# Editing a minibinder against UPF0235 protein A7E78_12560

The target is the bacterial UPF0235 protein A7E78_12560.

Target sequence: MSPYLQGCEDGVVISIYVQPRASKNEVVGLLGEELKLRLTSPPVEGAANKLCREFLAKLLGVAKGQVSLVSGEKSRHKRLLVRGLTSDRARHILEG

Starting minibinder sequence: NERVEDFVRYMLRELRDQPPTPEAVRALVRRARSVLRLIGYSEREYREAVREFRREARRMAAQ

All structures and changes in binding described here come from computation, with none measured in the laboratory.

## Helix 1 and the target's S68–K74 stretch

The first variant carries E14F, which replaces a glutamate in the binder's helix 1 that hydrogen bonds to target S68. Predicted binding is reduced, and the binder can no longer be placed reliably on the target. A phenyl ring cannot make that hydrogen bond, and it may be too bulky for this polar spot. The starting design remains the parent sequence, meaning the best design so far, on which each new edit is made and against which it is judged.

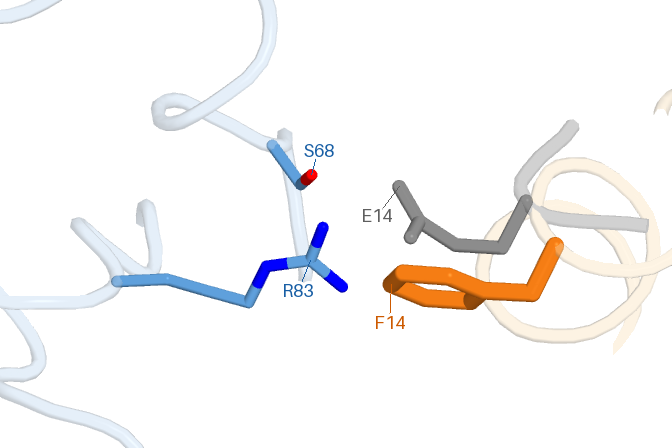
Close-up of E14F, with the old side chain in gray, the new one in orange, and target residues S68 and R83 in blue. Dashes in these pictures mark polar contacts in a single prediction; the text goes by what most predictions agree on, which may be fewer bonds.

Binder D6, also in helix 1, hydrogen bonds to the backbone of target G72 and E73 and rests against E73. Reversing its charge with D6R brings a large predicted loss, with no dependable model of the complex. A short carboxylate is well suited to accepting hydrogen bonds from a loop's backbone NH groups, a job that the long, hydrogen-donating arginine probably cannot take over.

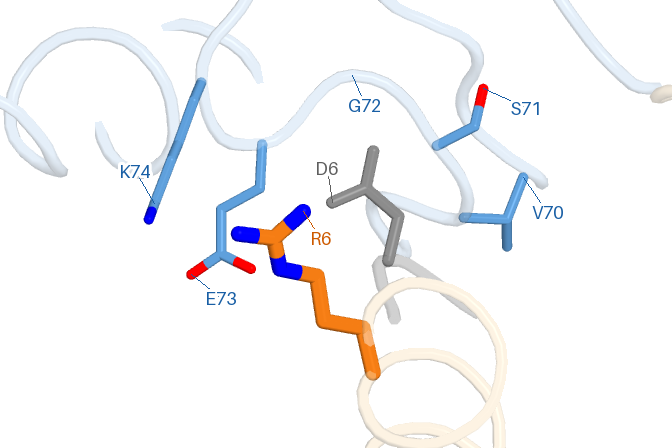
The D6R edit beside target residues V70 through K74.

E2D shortens a glutamate near the binder's N terminus that only grazes target K74. Predicted binding is essentially unchanged. The aspartate has no lasting contact with the target, which suggests that side-chain length matters little at this outlying position. The parent sequence keeps E2.

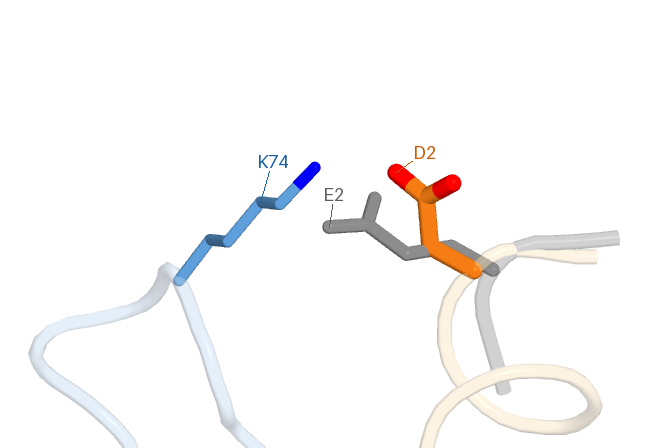
The E2D edit, shown with target K74.

D6T puts a small, neutral side chain in place of the aspartate bonded to the target's G72–E73 backbone. The predicted effect is negative, and the bound arrangement is too uncertain to read contacts from. Threonine has a hydroxyl group, but that seems a poor substitute for a charged acceptor, so D6 stays.

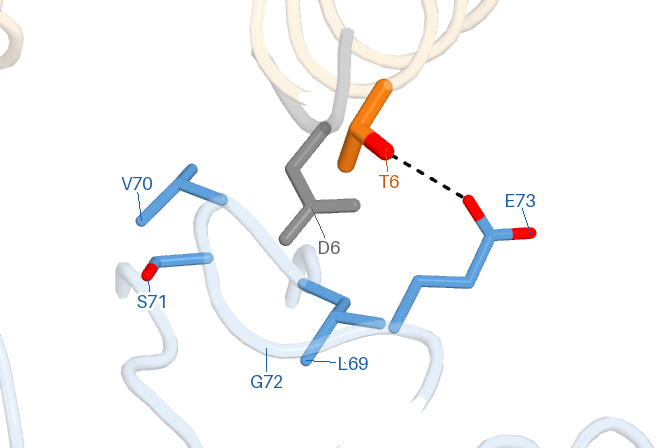
The D6T edit alongside target residues L69 through E73.

## The charged flanks of the site

In the binder's helix 2, S34R replaces a serine that has no consistent contact with the target. This edit is predicted to be helpful. The arginine lies against target E9 and forms salt bridges with target E9 and D10, while binder R31 also settles against D10. The likely reason is that a long, positive side chain reaches an acidic loop that serine cannot. S34R joins the parent sequence.

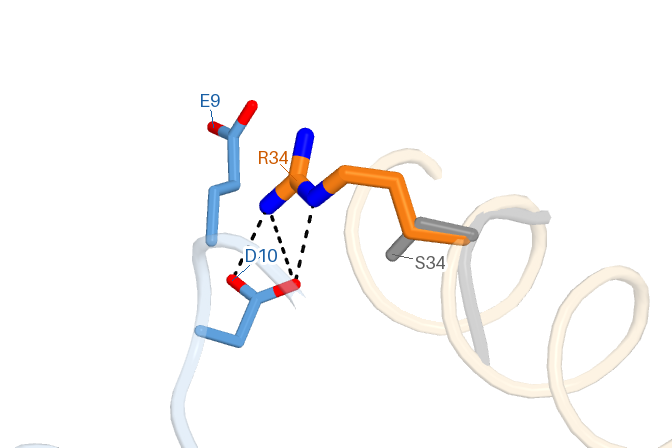
The S34R edit with target E9 and D10.

Back on helix 1, R13 forms a salt bridge with target E73. With R13H, predicted affinity is lower. The histidine loses that bridge and merely brushes target R53. Elsewhere, binder E14 pairs with target R83, and binder R16 comes near the similarly charged target R53. Histidine is probably too short and too seldom charged to stand in for arginine, and the edit is dropped.

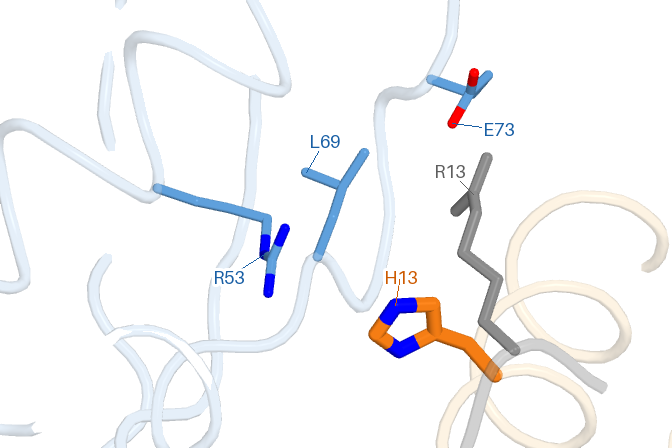
The R13H edit with target R53, L69 and E73.

## Side chains facing target V70

F7A removes a helix 1 aromatic ring that sits against target V70. The result is a predicted gain. The alanine makes only faint contact with V70, while binder E14 gains a salt bridge to target R83 and binder R9 approaches another positive residue, target K74. These mixed changes do not clearly explain the gain. One possibility is that the ring crowds the interface and the helix seats better without it. F7A is carried forward with S34R.

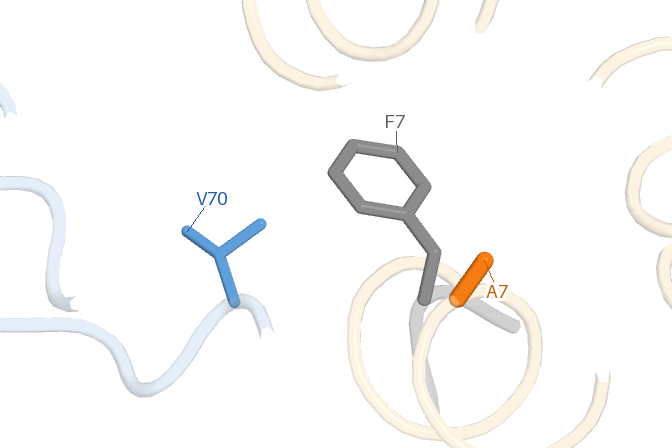
The F7A edit opposite target V70.

One helical turn along, Y10W enlarges a binder residue that lies over target S68 and V70. Predicted binding is improved. The tryptophan hydrogen bonds to target S68 and rests on target L69 and V70. Its indole offers both a broad nonpolar face and an NH donor, which appears to suit a strand with polar and hydrophobic residues side by side. Binder E14 loses its bridge to target R83, and binder R9 is no longer close to target K74. The parent sequence becomes F7A/Y10W/S34R.

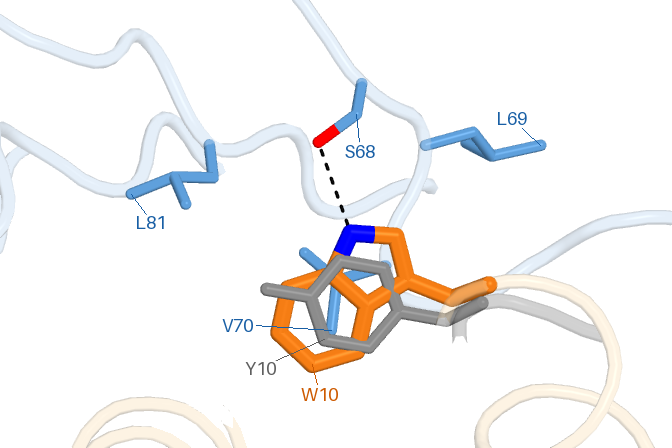
The Y10W edit with target S68, L69, V70 and L81.

## In and around the target's acidic loops

R9M puts a long, neutral side chain where a helix 1 arginine leans on target E73. The edit is predicted to be harmful. Methionine keeps only marginal contact with E73, although the backbone of binder I39 picks up a hydrogen bond to target R79. Even without a modelled salt bridge, the arginine's positive charge probably helps beside this glutamate, and R9 is retained.

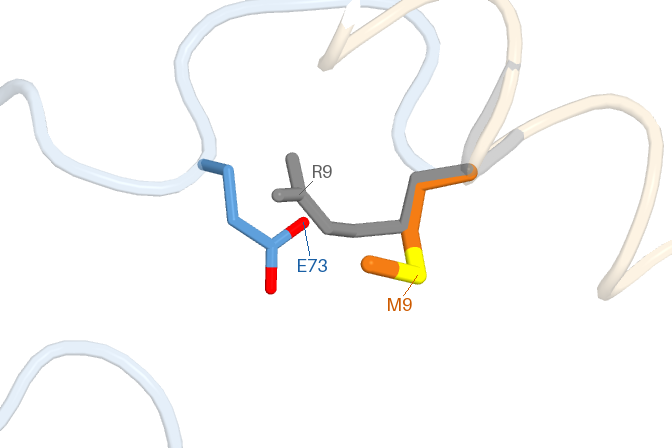
The R9M edit next to target E73.

Binder R31, in helix 2, has mixed surroundings: it touches target D10 and forms a salt bridge with it, but also sits near the positive target R83. Reversing the charge with R31E gives a predicted loss. The glutamate bridges to R83 but now lies against the negative D10. Binder E14 also pairs with target R83 and gives up its hydrogen bond to target S68. Matching the acidic loop seems to count for more than matching R83, so the parent sequence keeps R31.

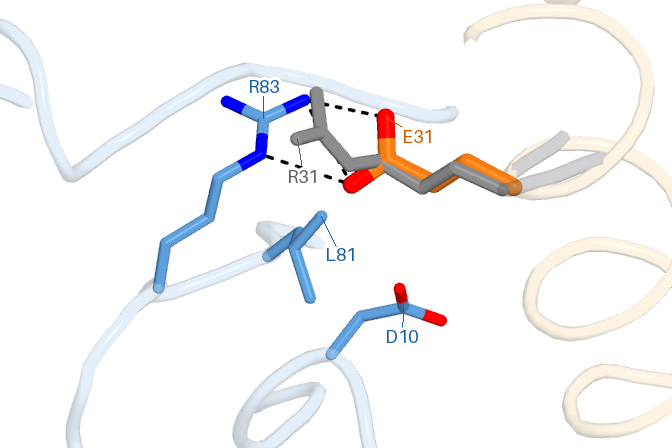
The R31E edit with target D10, L81 and R83.

Y41L alters a binder loop residue that has only glancing contact with target S71. Predicted affinity is lower. The leucine makes no persistent contact, and the changes spread along helix 2. Binder I39 gains contact with target V70, but binder R31 and R34 lose their close packing with target D10 and E9, respectively, and the backbone of binder L38 loses its hydrogen bond to target Q6. The tyrosine, which stays, may therefore help position the helix.

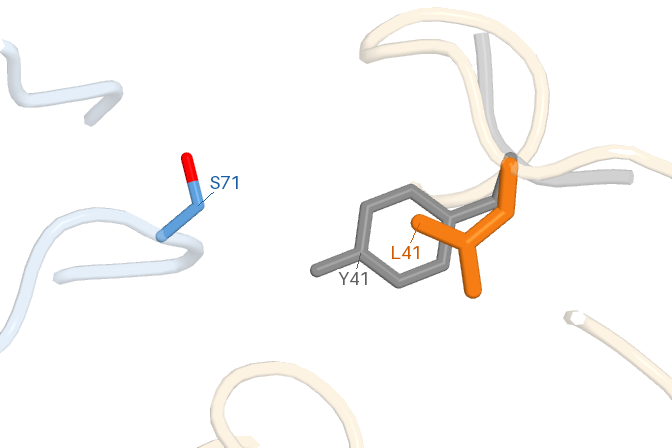
The Y41L edit, shown with target S71.

In the current parent sequence, binder D6 sits against target S71 and hydrogen bonds to the backbone of target G72. D6N keeps nearly the same shape while removing the charge. The predicted effect is strongly negative. Asparagine still touches S71, but the hydrogen bond is gone, which points to the carboxylate itself as the important feature. The contacts do not explain why the loss is greater than with threonine, which was tried on an earlier parent sequence.

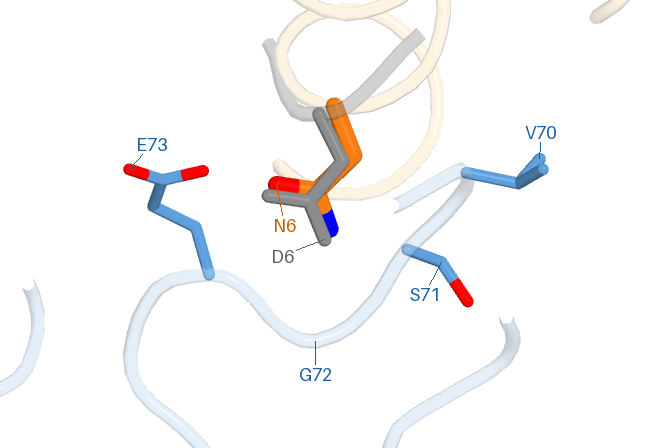
The D6N edit beside target residues V70 through E73.

R9D turns the binder arginine that rests against target E73 into a short acid. Predicted binding is reduced. The aspartate places a negative charge close to E73, and a new hydrogen bond from binder R13 to the backbone of target L69 does not appear to compensate. Together with R9M, this suggests a preference for positive charge at binder position 9. The parent sequence is left as it is.

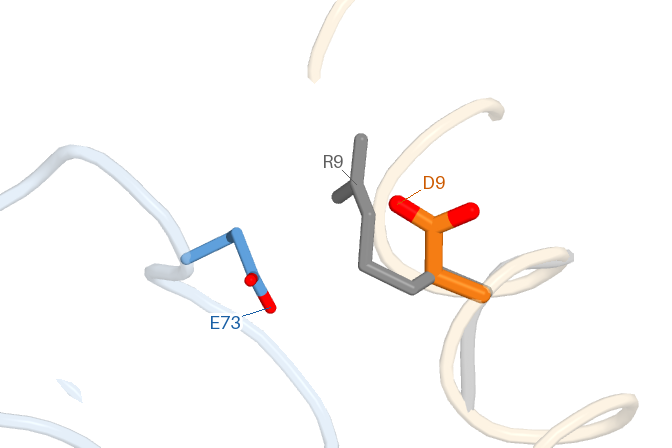
The R9D edit next to target E73.

## Both helices along the target's strands

Binder I39, in helix 2, nestles against target V13 and R79, and I39E makes it acidic. The predicted loss is large, and no trustworthy bound structure emerges. A glutamate might look like a natural partner for R79, but an arginine also has a nonpolar stem, and V13 is wholly nonpolar. The edit probably sacrifices hydrophobic packing while forcing a charge partly out of water, and it is set aside.

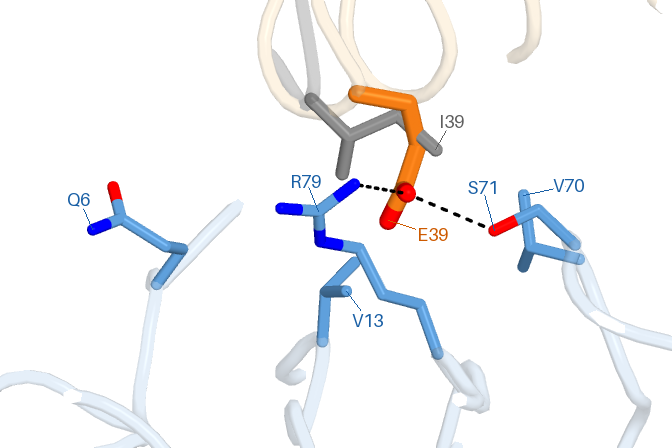
The I39E edit among target Q6, V13, V70, S71 and R79.

D17K reverses the charge of a helix 1 aspartate that has no regular partner on the target. The predicted effect is positive. The lysine hydrogen bonds to the backbone of target G65, although it also comes near the positive target R53, and binder E14 loses its hydrogen bond to target S68. Lysine can reach a backbone carbonyl and donate to it, which may extend the interface enough to outweigh those costs. D17K enters the parent sequence.

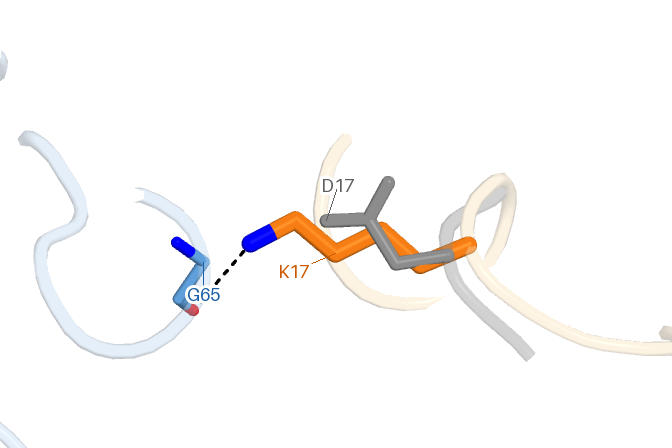
The D17K edit with target G65.

D6K places a lysine at the binder position where aspartate contacts target S71 and bonds to the backbone of target G72. Predicted affinity is much lower, and the binder's placement becomes uncertain. As with arginine, a long, positive donor presumably cannot replace a compact acceptor against this loop. The aspartate is kept.

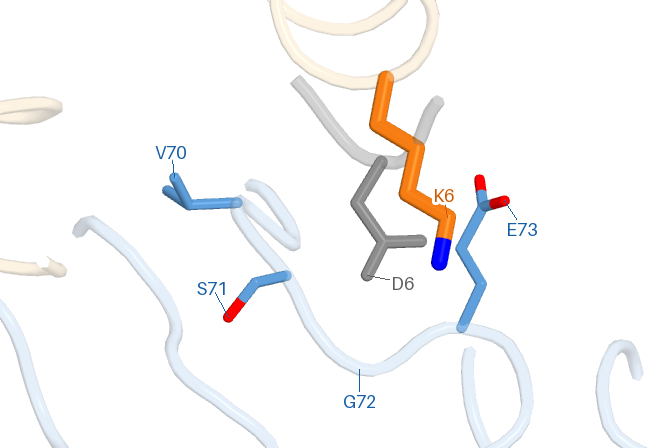
The D6K edit beside target residues V70 through E73.

Binder W10 hydrogen bonds to target S68 and covers target S68, L69 and V70. Exchanging it for an acid, W10E, is predicted to be very harmful, and the modelled complex is too unreliable to show new contacts. Glutamate could in principle bond to a serine, so the likelier causes are the missing aromatic surface and a charge placed over hydrophobic residues. W10 remains.

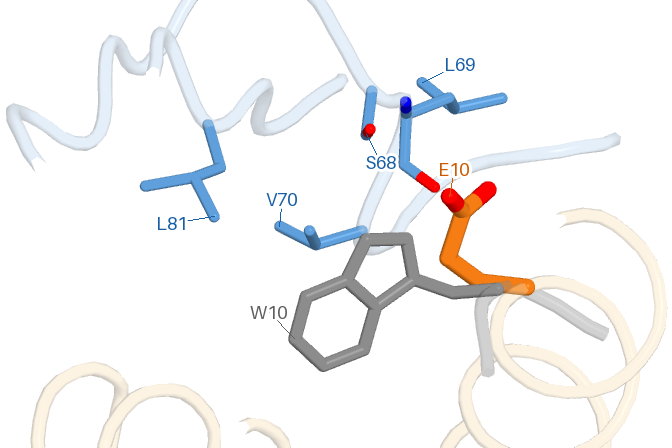
The W10E edit with target S68, L69, V70 and L81.

## The interface as a whole

The best design in the series is F7A/Y10W/D17K/S34R, whose predicted binding is greatly improved over that of the starting design.

Final sequence: NERVEDAVRWMLRELRKQPPTPEAVRALVRRARRVLRLIGYSEREYREAVREFRREARRMAAQ

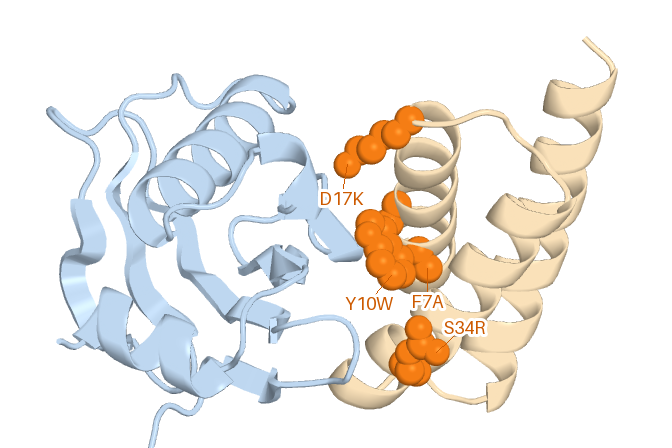
The whole final complex, with the target in pale blue, the binder in pale orange, and the side chains that differ from the start as orange spheres.

Against this target, the predictions favor a hydrophobic center laid over the strands. At binder position 10 they prefer tryptophan, which covers target S68 to V70 and adds a hydrogen bond, while at nearby position 7 alanine does better than phenylalanine. On helix 2, they favor keeping the nonpolar I39 against target V13 and R79. Binder V35, on target V70 and L81, and binder L38, on target Q6, C8 and V13, complete this surface in the model, though neither is varied.

Around that center, the predictions mostly favor long, positive side chains on the binder: R9 and R13 toward target E73, R31 and R34 toward target E9 and D10, and K17 toward the backbone of target G65. The main exception is binder position 6, where aspartate engages the backbone of target G72 and outranks every replacement tried, even asparagine.

The changes to avoid most, by these predictions, are replacing binder D6 and putting an acid at binder position 10 or 39. They also argue against giving up the binder arginines at 9, 13 and 31, placing phenylalanine at 14, or trading Y41 for leucine, however little that tyrosine touches the target.